The target is the polymerase beta nucleotidyltransferase domain-containing protein from Thermofilum sp.

Target sequence: MDREILKIIRNSILDVAERYNIEIDRIILFGSRARGDHREDSDWDILIIVRDFYGKRVLDDFWLDVKRKLVGEGIISEILVVDREKYERYRHLTGFVYYWAEKEGILVT

Starting nanobody, numbered sequentially along the chain: QVQLVESGGGLVQAGGSLRLSCAASGSISRIYSMGWYRQAPGKQRELVAAISRDGRTDYADSVKGRFTLSRDNAKNTVYLQMNSLKPEDTAVYYCNVDPHLDYWGQGTQVTVSS

All structures and changes in binding described here were computed, and none was measured.

## Trial 1: S33N

S33N in CDR1 gave a far better predicted binder than the starting design, the initial reference. Serine had packed on target F96 and hydrogen-bonded to the V97 backbone. Asparagine kept both interactions, packed on V97 and added a hydrogen bond to target Y98, presumably through the longer reach of its amide. Binder Y32, T57 and H100 also gained hydrogen bonds. This variant became the reference.

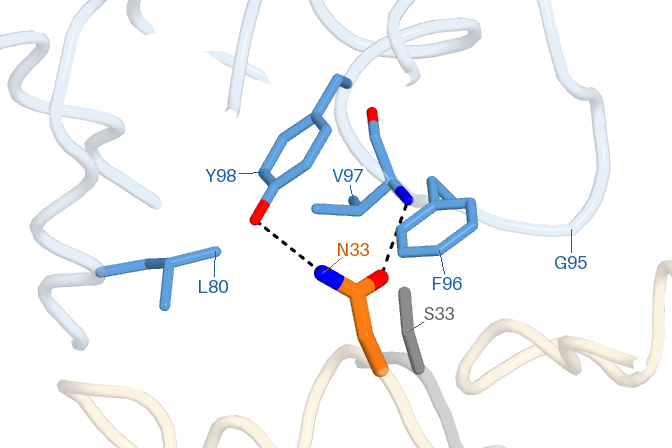
S33N beside target F96, V97 and Y98, with the old side chain gray, the new one orange and target residues blue. Throughout, dashed lines are the polar contacts of just the one model drawn; only those that persist from model to model count as bonds in the text.

## Trial 2: D102E

With D102E in CDR3, the nanobody was a better predicted binder. Glutamate preserved the salt bridge to target K86 and also packed against that lysine, although a backbone hydrogen bond to target K56 dropped out. The extra methylene may have let the acid lie more comfortably alongside K86. In the framework, binder Y37 gained a hydrogen bond to target Y90. E102 was carried forward with N33.

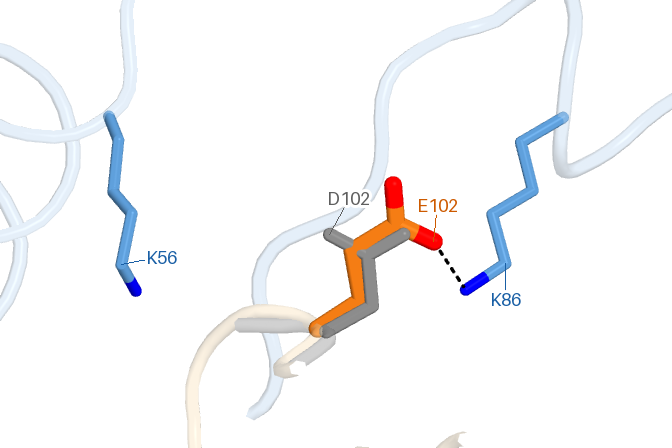
D102E with target K56 and K86.

## Trial 3: N33S

Reverting to serine with N33S made a far poorer predicted binder. The hydrogen bond to the target's V97 backbone survived, but the packing on F96 and V97 did not. Farther away, binder H100 lost its bond to target D60, and binder L101 left target L59. As in trial 1, the larger amide seemed to seat the interface better. N33 stayed.

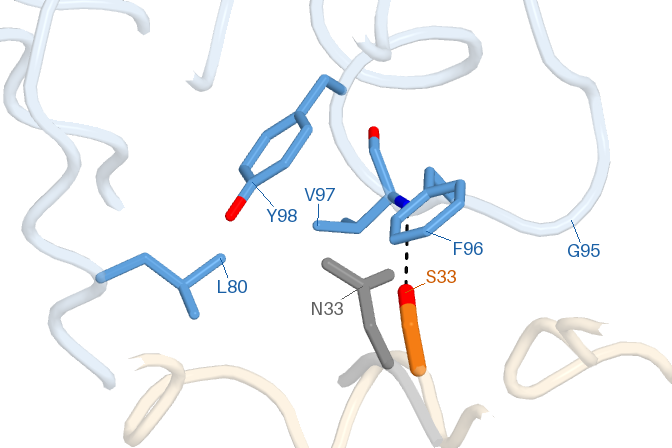
N33S near target F96, V97 and Y98.

## Trial 4: R56W

R56W in CDR2 produced a far poorer predicted binder and was dropped. Arginine had lain against target T94 and W100, whereas the tryptophan variant could not be placed reliably on the target. A rigid indole may not fit where a flexible chain did, but without a trustworthy structure that remains a guess.

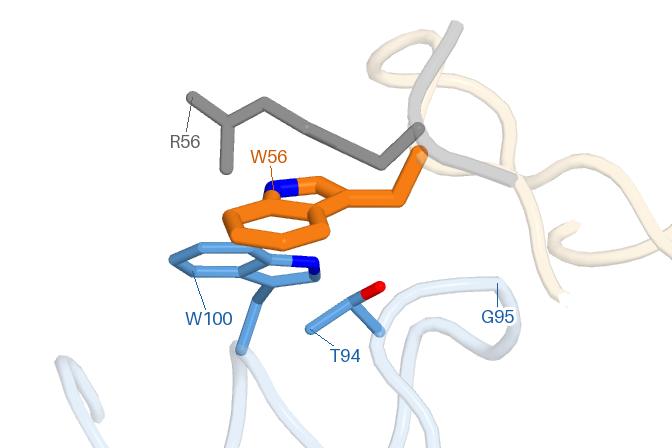
R56W laid onto the earlier design's pose, with target T94, G95 and W100.

## Trial 5: Y103W

The CDR3 substitution Y103W left the nanobody a far poorer predicted binder. Both rings packed on target K56, and no other contact changed, so the contacts did not explain the loss. The reference kept tyrosine.

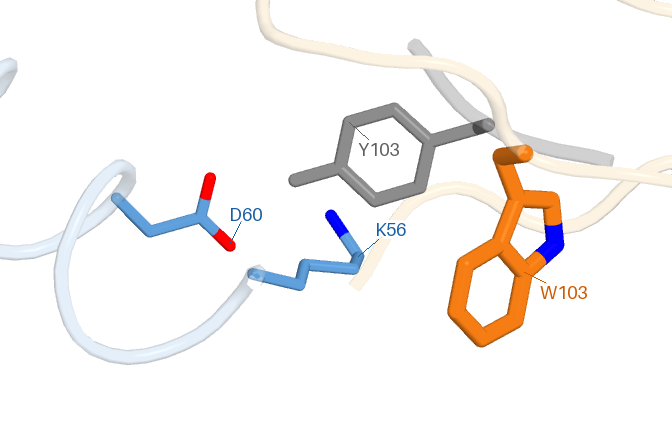
Y103W beside target K56 and D60.

## Trial 6: L101M

L101M, also in CDR3, was a poorer predicted binder than the reference. Leucine had rested on target K56, L59 and V81, while methionine made no consistent contact with the target. Binder D58 also lost its hydrogen bonds to target T94. Although hydrophobic, the unbranched and more mobile methionine apparently settled less well on this patch, and it was not kept.

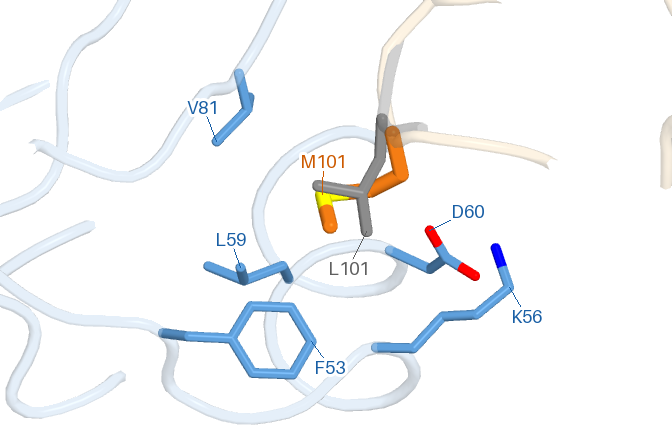
L101M with target K56, L59, D60 and V81.

## Trial 7: S52Y

A far poorer predicted binder came from S52Y in CDR2. Serine had sat against target G95, with the two backbones hydrogen-bonded, and the variant yielded no dependable binding arrangement. Glycine has no side chain and lets a partner approach closely, so a tyrosine ring probably had too little room. S52 remained.

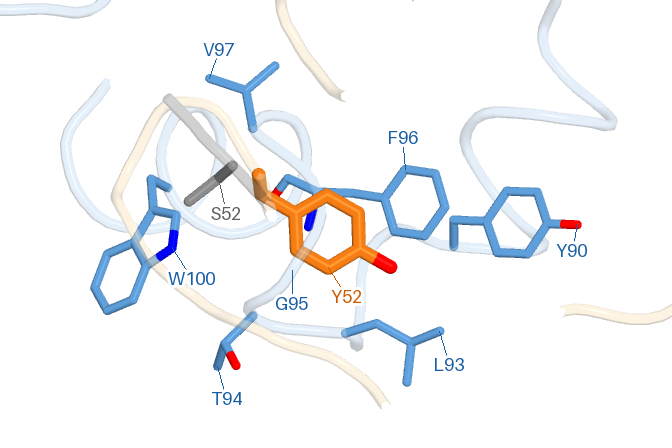
S52Y laid onto the earlier design's pose, near target T94, G95, F96 and V97.

## Trial 8: D58G

D58G in CDR2 resulted in a far poorer predicted binder. Aspartate had packed on target L93 and T94 and hydrogen-bonded to the T94 side chain and the backbone of T94 and G95. Glycine only grazed that loop. Binder R30 also lost its salt bridges to target D43 and D45, suggesting a wider shift. Binder R56 gained a salt bridge to target E104 but came near the like-charged target R35. The substitution was discarded.

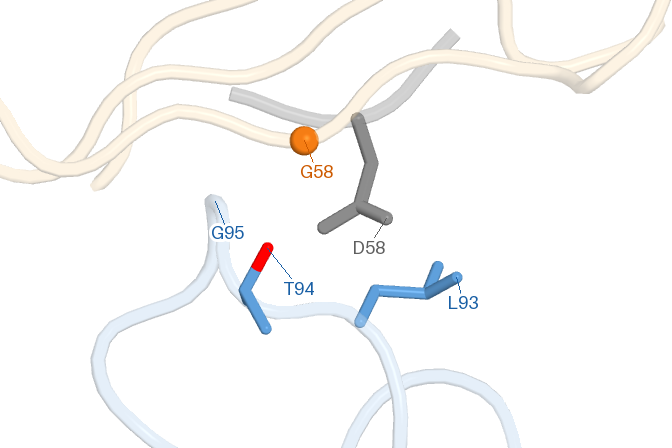
D58G at target L93, T94 and G95.

## Trial 9: R30K

R30K in CDR1 made the nanobody a better predicted binder. Arginine had formed salt bridges with target D43 and D45, packed on target E78 and hydrogen-bonded to it through the binder backbone. Lysine retained only the D45 bridge and the E78 packing. It still offered a positive charge to this acidic patch, but the contacts did not show why it was preferred. K30 joined N33 and E102 in the reference.

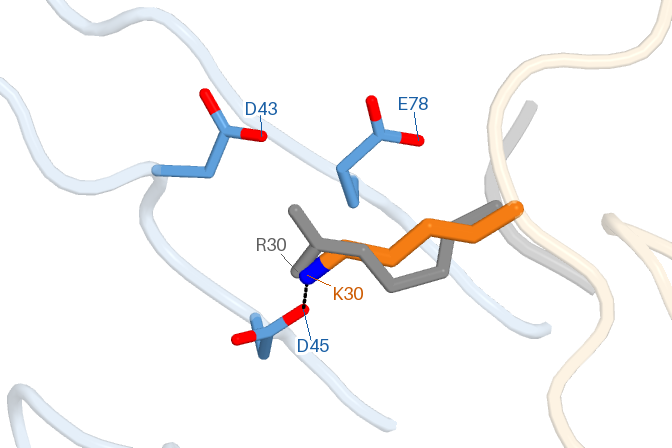
R30K among target D43, D45 and E78.

## Trial 10: L101N

Introducing L101N in CDR3 gave a poorer predicted binder. Leucine's packing on target L59, D60 and V81 was exchanged for a hydrogen bond to D60, and neighbouring binder E102 stopped packing on target K86. The polar contact seemingly did not repay the lost hydrophobic contact, so leucine stayed.

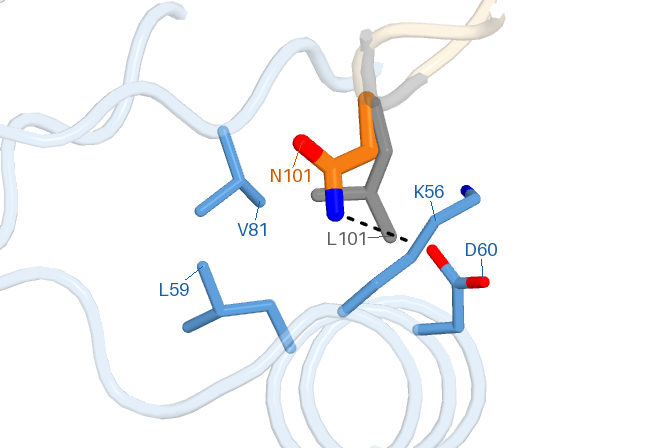
L101N with target L59, D60 and V81.

## Trial 11: Y32N

Y32N in CDR1 turned the reference into a far poorer predicted binder. Tyrosine had packed on target F30, D45, L80 and V97, with hydrogen bonds to D45 and the E78 backbone. Asparagine merely brushed L80. Binder K30 lost its bridge to D45, and binder N33 its bond to target Y98. The ring probably both filled this site and positioned its neighbours. Y32 was retained.

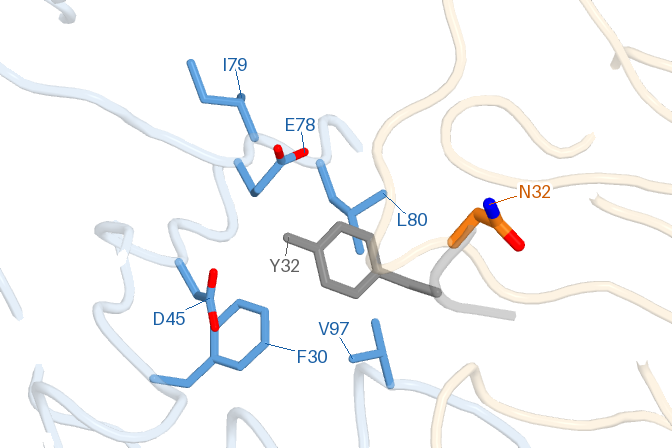
Y32N among target F30, D45, E78, L80 and V97.

## Trial 12: Y103F

Y103F in CDR3 was about as good a predicted binder as the reference. Phenylalanine packed on target K56 just as tyrosine had, though the bond from binder Y37 to target Y90 disappeared. The hydroxyl therefore looked dispensable, and the earlier tryptophan result may have reflected ring size or shape. The reference did not change.

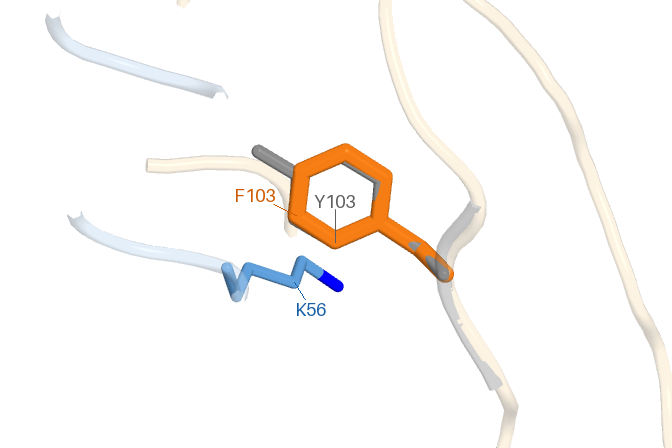
Y103F against target K56.

## Trial 13: D58A

With D58A in CDR2, the design was a far poorer predicted binder and was set aside. Aspartate had packed on target L93 and hydrogen-bonded to T94, but no reliable complex emerged with alanine. Neither glycine nor alanine has a side chain that can accept hydrogen bonds, which suggested that the carboxylate helped anchor this loop.

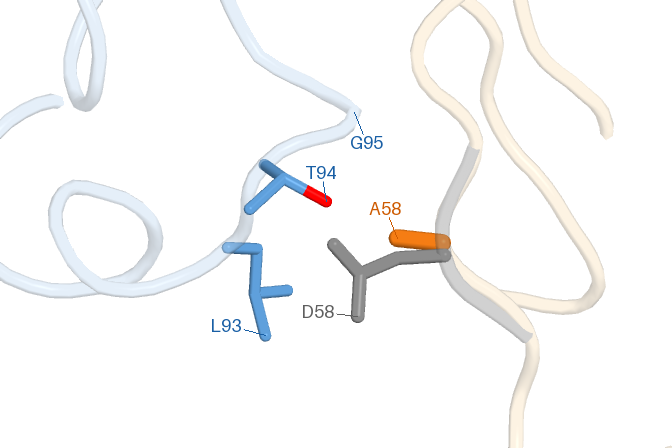
D58A laid onto the earlier design's pose, with target L93, T94 and G95.

## Trial 14: L101V

L101V in CDR3 came out as neither a better nor a poorer predicted binder. Valine packed on target K56 and L59, where leucine had touched L59, D60 and V81. A smaller branched hydrocarbon thus seemed adequate. The bond from binder Y37 to target Y90 again vanished at no evident cost. Leucine remained in the reference.

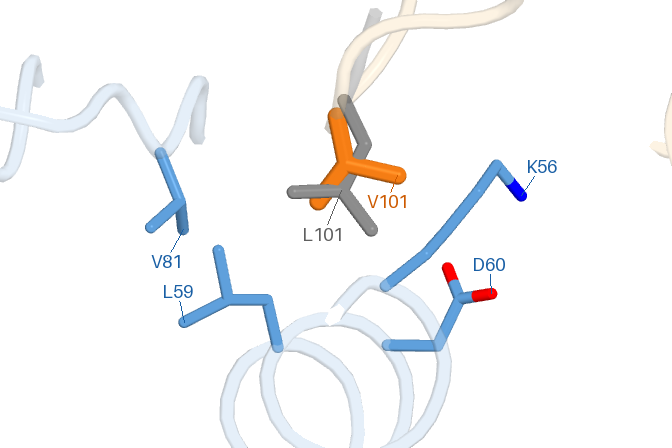
L101V near target K56, L59, D60 and V81.

## Trial 15: L101Y

The CDR3 substitution L101Y yielded a poorer predicted binder. Tyrosine kept leucine's contacts with target L59 and V81, gave up D60, reached F53 and V82, and hydrogen-bonded to D83. Meanwhile, binder E102 lost a backbone hydrogen bond to target K56. Despite its broader reach, the ring may have displaced the loop, consistent with a preference for compact, branched side chains here. It was not adopted.

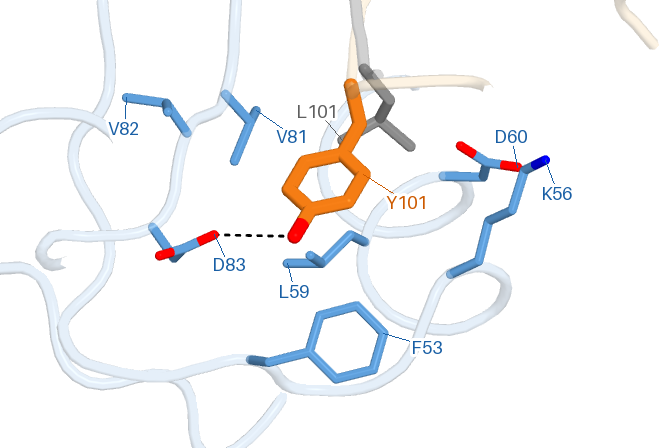
L101Y with target F53, L59, V81, V82 and D83.

## Trial 16: D98L

D98L in CDR3 gave a far poorer predicted binder and was not carried forward. Aspartate had formed a salt bridge with target K86 and a hydrogen bond with target Y98. Leucine could make neither and instead packed on target L80 and Y98. Binder N33 also lost its bond to Y98, so the acid probably supported a shared polar network that hydrophobic packing could not replace.

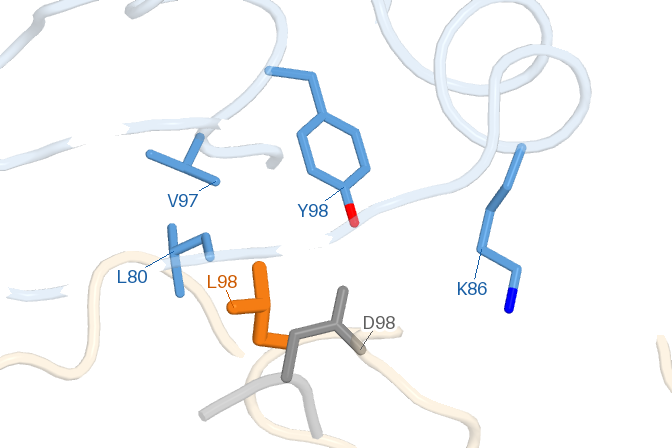
D98L among target L80, K86, V97 and Y98.

## What this target wants

The best design combined S33N, D102E and R30K. It was a far better predicted binder than the start, with a confidently modelled interface.

Its sequence: QVQLVESGGGLVQAGGSLRLSCAASGSISKIYNMGWYRQAPGKQRELVAAISRDGRTDYADSVKGRFTLSRDNAKNTVYLQMNSLKPEDTAVYYCNVDPHLEYWGQGTQVTVSS

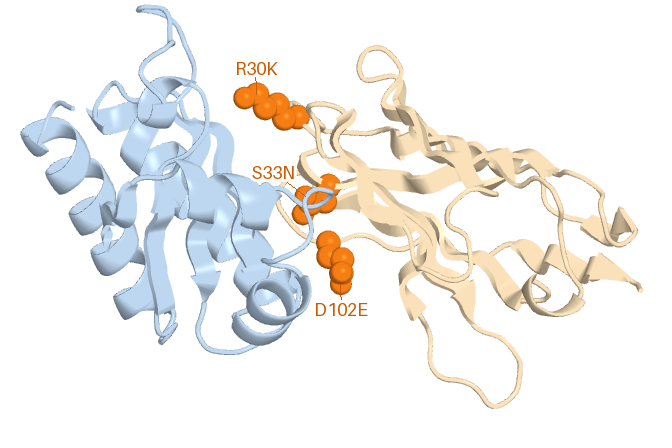
The whole final complex, with the target pale blue, the binder pale orange and side chains that differ from the start as orange spheres.

In CDR1, the predictions favored tyrosine at 32 to cover target F30, L80 and V97 while bonding to D45. They preferred asparagine to serine at 33, beside target F96 to Y98, and lysine to arginine at 30, facing target D45.

In CDR2, they favored a close fit along the target's L93 to G95 loop, with a small serine at 52, aspartate at 58 for hydrogen bonding, and arginine retained at 56 against target W100.

In CDR3, they favored acids facing target K86, with aspartate at 98 and glutamate at 102. Position 101 did best with leucine or valine against target L59, and position 103 with tyrosine or phenylalanine against target K56.

The predictions argued against bulky aromatics at 52, 56 and 101, tryptophan at 103, and methionine or asparagine at 101. They also disfavored removing the ring at 32 or the carboxylate at 58 or 98.